The target is a rhodanese domain-containing protein from an Alphaproteobacteria bacterium: MKFIKPKDLTEKSFILDVREEDEHKEESLEYNHILKPLKTLEPEIFIKEHKLSGDETINIICSSGGRASEAAQMFEKHGYDNVAVVIGGMIEADYEGVPIVRN

The starting design is a 64-residue minibinder: QLSKEELEELKEELEELEEIYEEFFPIYAKIIADGSDEDRREAKKINKAIMMKLLELRRMIRAN

The site combines strand residues Phe3, Val85 and Val86 of the target with neighbouring loops and two helical stretches, around Gln73 and Glu92. The binder's first helix lies across it, with Phe25 against the strands and loops, while its second helix reaches the target's Ile91, Glu92 and Tyr95. All the structures and binding outcomes here are computed, and none is measured.

We begin with Ile32→Leu + Leu54→Val. In the binder's first helix, Ile32 rests against the target's Gly66 and Glu70; in the second, Leu54 only grazes Glu92. The variant ranks far worse than the starting design, which stays the current lead. No reliable binding arrangement emerges. Both changes preserve hydrophobicity but alter branching, so shape may be the problem, at either position.

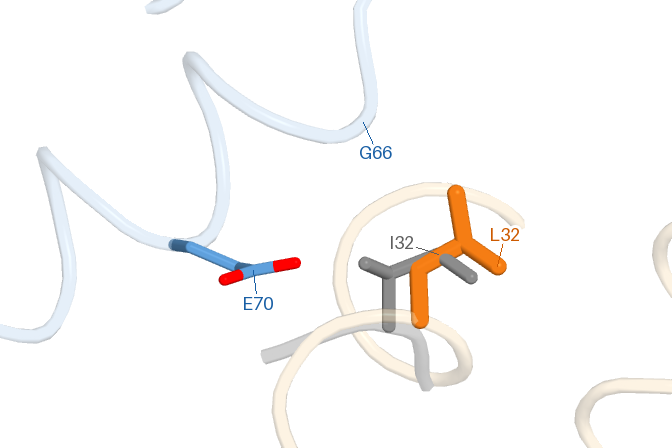
Ile32→Leu beside Gly66 and Glu70, with the old side chain gray, the new one orange and target residues blue. The close-ups each come from a single predicted structure, whose polar contacts are dashed; the discussion ignores those that don't recur across predictions.

Next comes Glu18→Trp + Ala29→Leu, both in the first helix. Glu18 brushes the target's Tyr95, and Ala29 sits against its Phe3. The modelled interface deteriorates sharply. Trp18 reaches Ile87 and Glu92, and Leu29 touches Met1, Lys2, Phe3 and Val85, but the binder shifts. Its Tyr21 leaves the target's Gly88, and its Phe25 leaves Gly65 and Val86. The added bulk probably pushes the helix out of its seat.

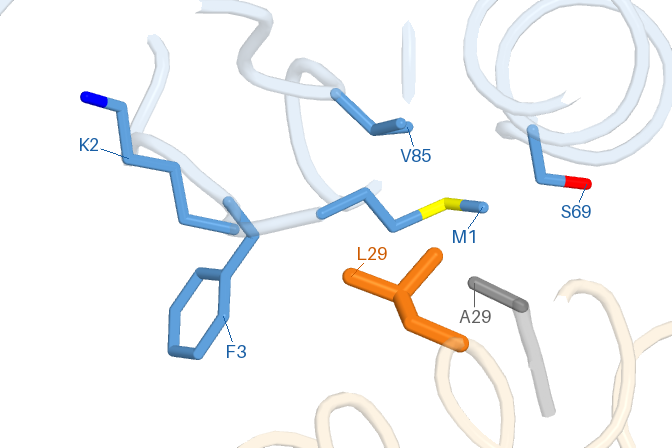
Ala29→Leu with the target's Met1, Lys2, Phe3 and Val85.

Now take Asp34→Tyr, near the end of the first helix, where the aspartate hydrogen-bonds to the target's Gln73. This variant ranks far better and becomes the current lead. Tyr34 lies against Met1 and Gln73 and hydrogen-bonds to Glu76. The binder's Lys30 also gains contact with the target's Phe3, although Ala33 loses its backbone hydrogen bond to Gln73. Tyrosine plausibly suits this spot because its ring covers surface while its hydroxyl can donate to a carboxylate that aspartate would repel.

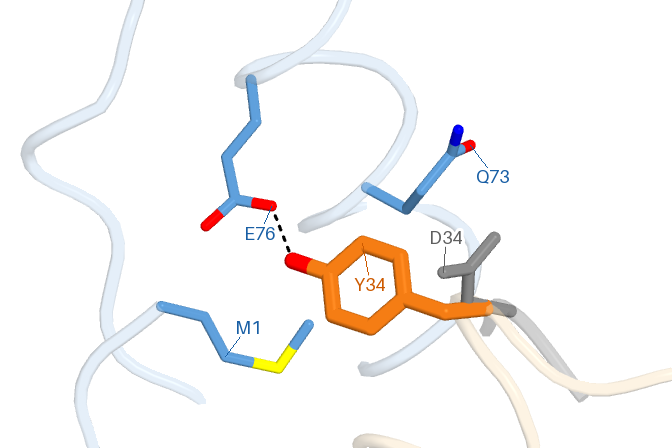
Asp34→Tyr among the target's Met1, Gln73 and Glu76.

Lys4→Arg + Arg59→Ala alters a residue in each helix, neither in steady contact with the target. The ranking is essentially unchanged, and the current lead stands. The replacements also stay clear of the target, which presumably explains the indifference.

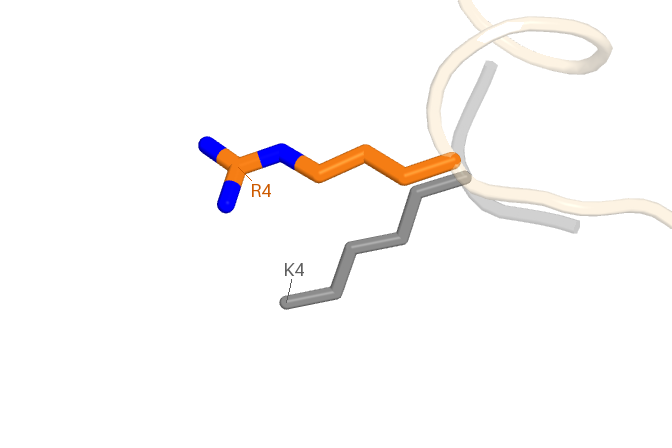
Lys4→Arg, with no target residue near enough to draw.

In the second helix, Arg58→Asn replaces a residue that forms a salt bridge with the target's Glu92 and leans on Tyr95. The variant ranks far worse, and the binder can no longer be placed with confidence. Asparagine is short and neutral, so it likely supplies neither the reach nor the charge for this acidic patch.

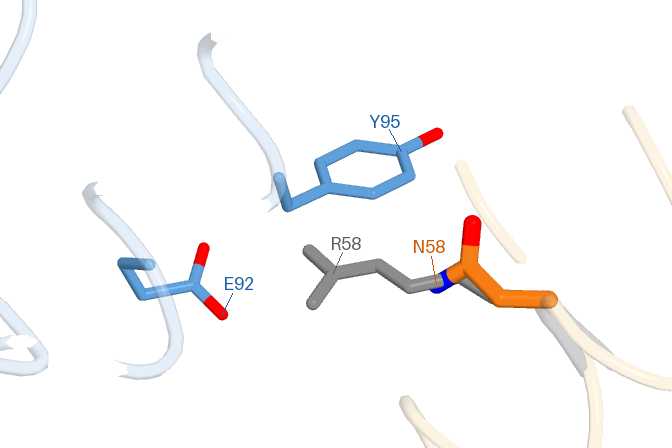
Arg58→Asn, laid onto the earlier design's pose, with the target's Glu92 and Tyr95.

Glu22→Trp takes us back to the first helix, where the glutamate makes a salt bridge with the target's Lys5. The modelled interface comes out about level, so Glu22 stays. Trp22 lies against Lys5, Ile87 and Glu96, while the binder's Phe25 loses touch with Val86. The new packing may simply offset what is given up.

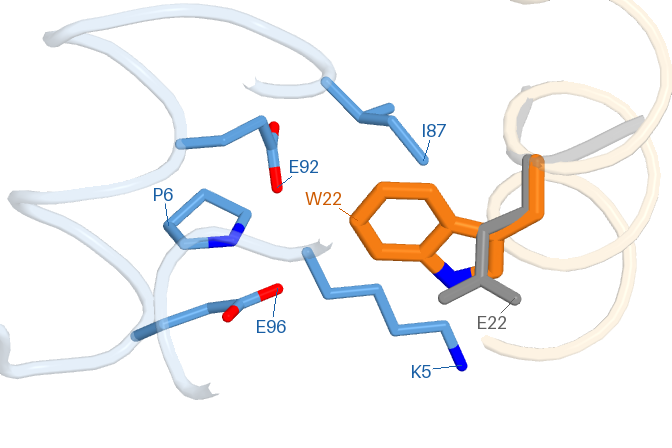
Glu22→Trp with the target's Lys5, Ile87 and Glu96.

What about Ile32→His? In the current lead, the isoleucine contacts the target's Gly66 and Ser69. The change is expected to hurt considerably. His32 touches Gly66 and Glu70 and hydrogen-bonds to the latter, and the binder's Ala33 now meets Ser69. The contacts alone do not explain the drop, though a flat, polar ring may fit here less well than a compact aliphatic group.

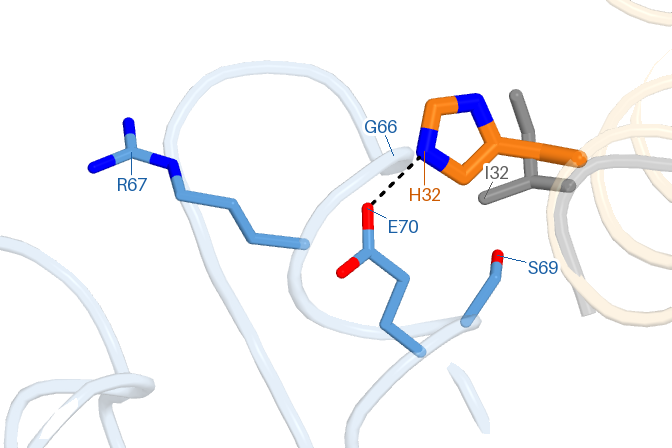
Ile32→His near the target's Gly66, Ser69 and Glu70.

Lys4→Arg + Ile32→Val pairs a position away from the target with that same contact on Gly66 and Ser69. This variant ranks about the same as the current lead and is not kept. Arg4 remains out of contact, Val32 touches Gly66, Ser69 and Glu70, and the binder's Lys44 gains a salt bridge to Glu70. Valine branches at the beta carbon as isoleucine does, which may be why it is tolerated where the histidine and leucine variants falter.

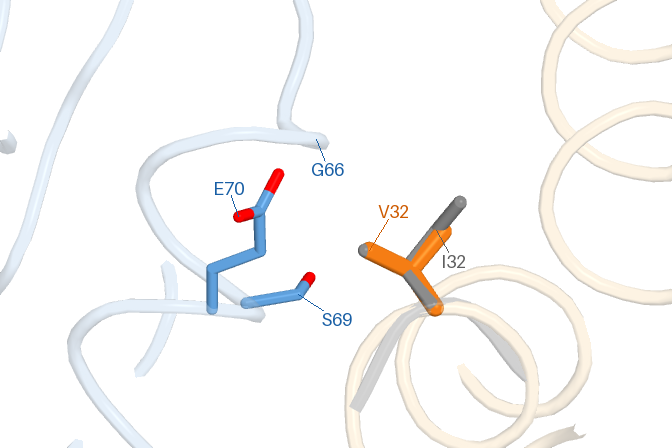
Ile32→Val against the target's Gly66, Ser69 and Glu70.

With Pro26→Arg, we replace a proline within the first helix that rests on the target's Phe3. The ranking hardly moves, and the proline stays. Arg26 also lies on Phe3, and the binder's Tyr21 picks up contact with Glu92. Arginine's hydrocarbon stem can apparently stand in for the proline ring.

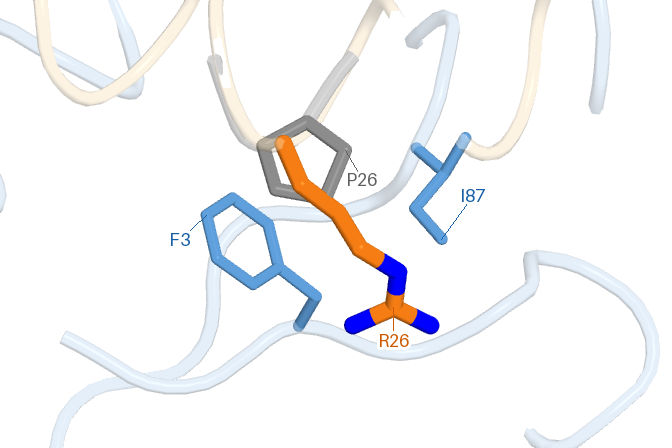
Pro26→Arg with the target's Phe3 and Ile87.

Consider Leu14→His + Arg58→Lys. Leu14, in the first helix, skims the target's Tyr95, while Arg58 contacts Tyr95 and pairs with Glu92. Together the changes are expected to hurt badly. His14 finds no steady partner, and Lys58 keeps Tyr95 but loses the salt bridge. As with asparagine, this suggests that arginine's long reach and forked tip matter, though His14 may share the blame.

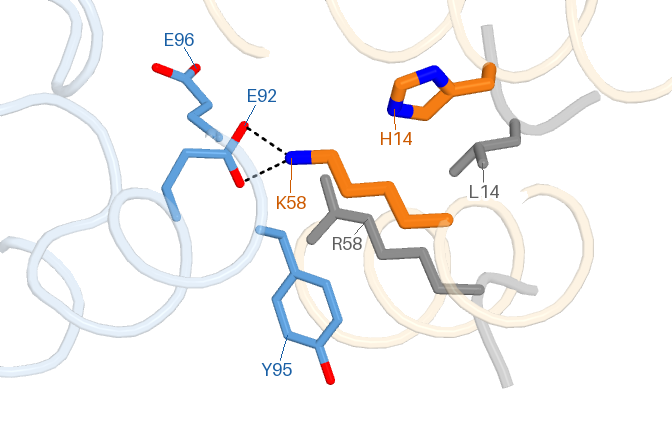
Arg58→Lys and Leu14→His near the target's Glu92, Tyr95 and Glu96.

In Lys4→Arg + Glu18→Gln, the lysine has no steady target contact and the glutamate lightly touches the target's Tyr95. The modelled interface improves, and this variant becomes the current lead with both changes. Gln18 rests on Tyr95 and hydrogen-bonds to it. The binder's Tyr21 gains a hydrogen bond to the backbone of Ser64, although its Glu22 now sits near the like-charged Glu96. Since Arg4 still touches nothing, glutamine is the likelier contributor: it removes a negative charge near the target's Glu92 and Glu96 and adds a donor.

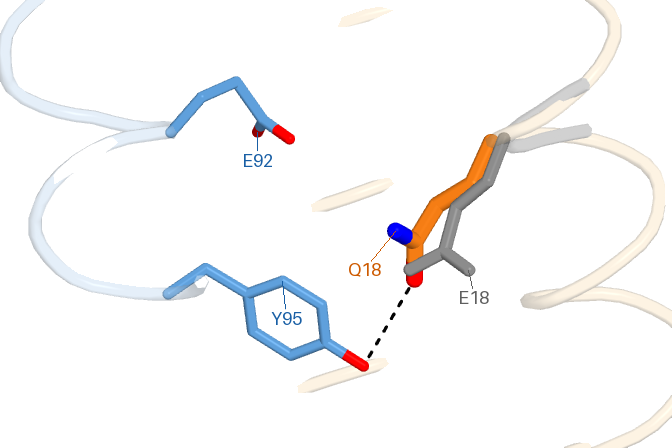
Glu18→Gln beside the target's Glu92 and Tyr95.

Gln18→Tyr + Ala33→Thr changes that glutamine, bonded to the target's Tyr95, along with an alanine lying against Gln73. The variant ranks well below the current lead. Tyr18 contacts Glu92 and hydrogen-bonds to Glu96, while Thr33 touches Ser69 and Gln73, with a backbone hydrogen bond to Gln73. Elsewhere the binder's Phe25 loses Gly88, Lys30 loses Phe3 and Tyr34 loses Met1. Either larger side chain could be disturbing how the helix sits.

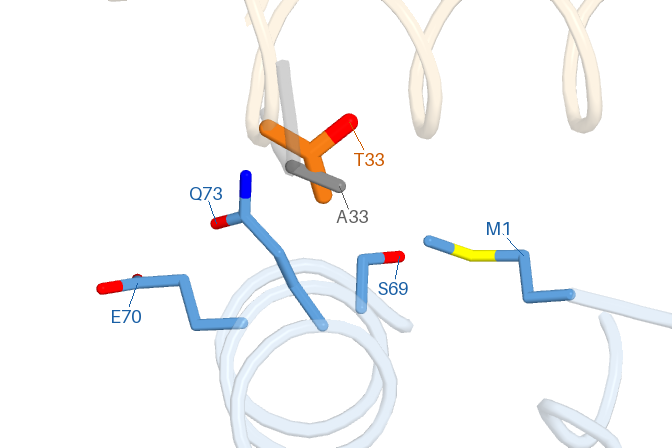
Ala33→Thr with the target's Met1, Ser69, Glu70 and Gln73.

We turn to Ile31→Ala + Asn47→His. Ile31, in the first helix, has no lasting contact with the target, and Asn47, in the second, just reaches its Ser64. The pair is expected to help, and both changes enter the current lead. Ala31 makes no steady contact, but His47 lies against Ser64 and hydrogen-bonds to its backbone. The binder's Tyr21 gives up its own bond there and meets Glu92. Histidine's greater reach toward this loop is a plausible reason, although neither change is tried alone.

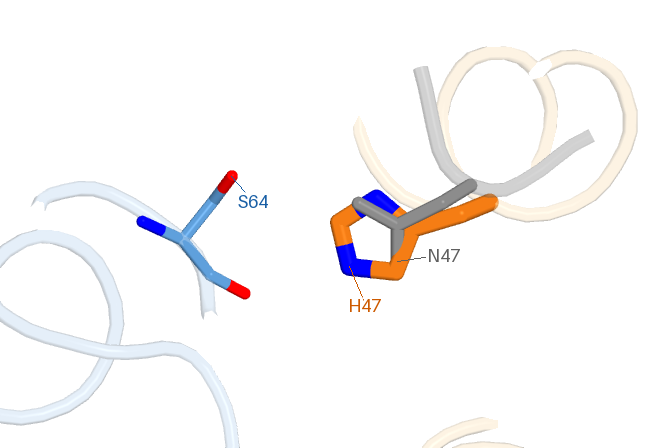
Asn47→His next to the target's Ser64.

Phe25→Tyr adds a hydroxyl to a first-helix ring nestled among the target's Phe3, Gly65, Val85, Val86, Ile87 and Gly88. The modelled interface deteriorates severely, leaving no dependable placement for the binder. This snug, largely nonpolar pocket probably offers the hydroxyl neither room nor a partner to replace the water it would shed.

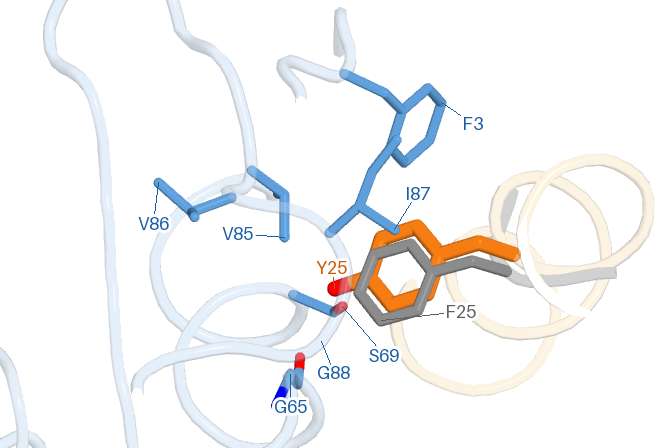
Phe25→Tyr, laid onto the earlier design's pose, among the target's Phe3, Gly65, Val85, Val86, Ile87 and Gly88.

Then there is Tyr28→Thr + Leu55→Asn. Tyr28, in the first helix, covers the target's Gly66, and Leu55, in the second, makes glancing contact with Ile91. This variant ranks much worse, and how it would sit on the target is uncertain. Threonine may be too short to cover the glycine, and asparagine may weaken the binder's own helix; the two effects cannot be separated.

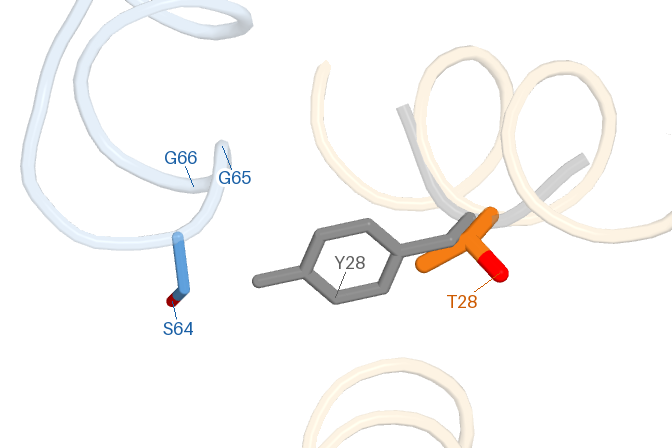
Tyr28→Thr, laid onto the earlier design's pose, with the target's Ser64, Gly65 and Gly66.

Tyr28→Asn + Ala33→Asn replaces the ring on the target's Gly66 and the methyl group against its Gln73. The result is a steep fall in the ranking. Asn28 has no steady contact, while Asn33 touches Ser69 and Gln73, hydrogen-bonding to the backbone of the first and through its own backbone to the second. The binder's Phe25 loses Val86, Lys30 loses Phe3 and Ile32 loses Ser69. The new polar bonds apparently cannot repay the lost packing.

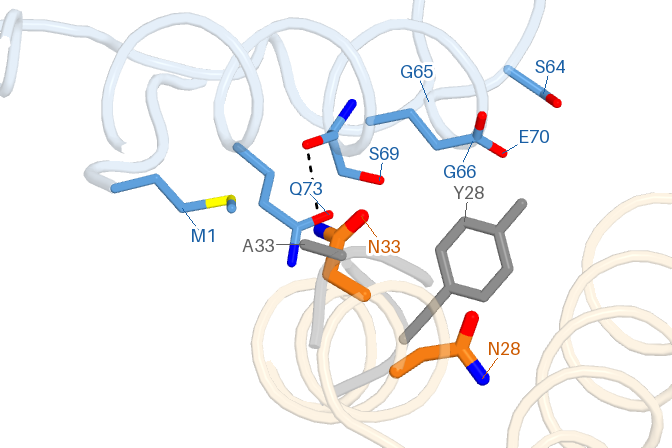
Ala33→Asn and Tyr28→Asn near the target's Gly66, Ser69 and Gln73.

The best design overall carries Lys4→Arg + Glu18→Gln + Ile31→Ala + Asp34→Tyr + Asn47→His: QLSREELEELKEELEELQEIYEEFFPIYAKAIAYGSDEDRREAKKIHKAIMMKLLELRRMIRAN

It ranks far better than the start, and its interface is predicted with confidence. In this structure, the binder's Gln18 hydrogen-bonds to the target's Glu92 instead of Tyr95, so its exact partner is unsettled.

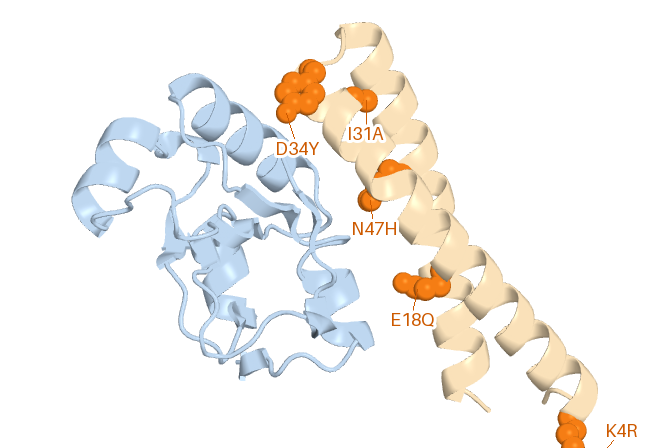
The whole final complex, with the target pale blue, the binder pale orange and side chains that differ from the start as orange spheres.

So what does this target want from a binder? The predictions favor phenylalanine at binder position 25, in the pocket by the target's Phe3 and Val85 to Gly88, and arginine at 58, paired with Glu92. They favor tyrosine at 34, spanning Met1, Gln73 and Glu76, and a beta-branched hydrophobic residue at 32. On weaker evidence, from paired changes, they favor an aromatic ring at 28 over Gly66, alanine at 29 and 33, neutral glutamine at 18 and histidine at 47 against the Ser64 loop. Positions 4, 22, 26 and 59 look more forgiving.

They argue against a hydroxyl at 25, histidine at 32 and a shorter side chain at 58, and more tentatively against large rings at 18 or extra bulk at 29 and 33. An added hydrogen bond is not expected to help if it costs the close packing of the first helix.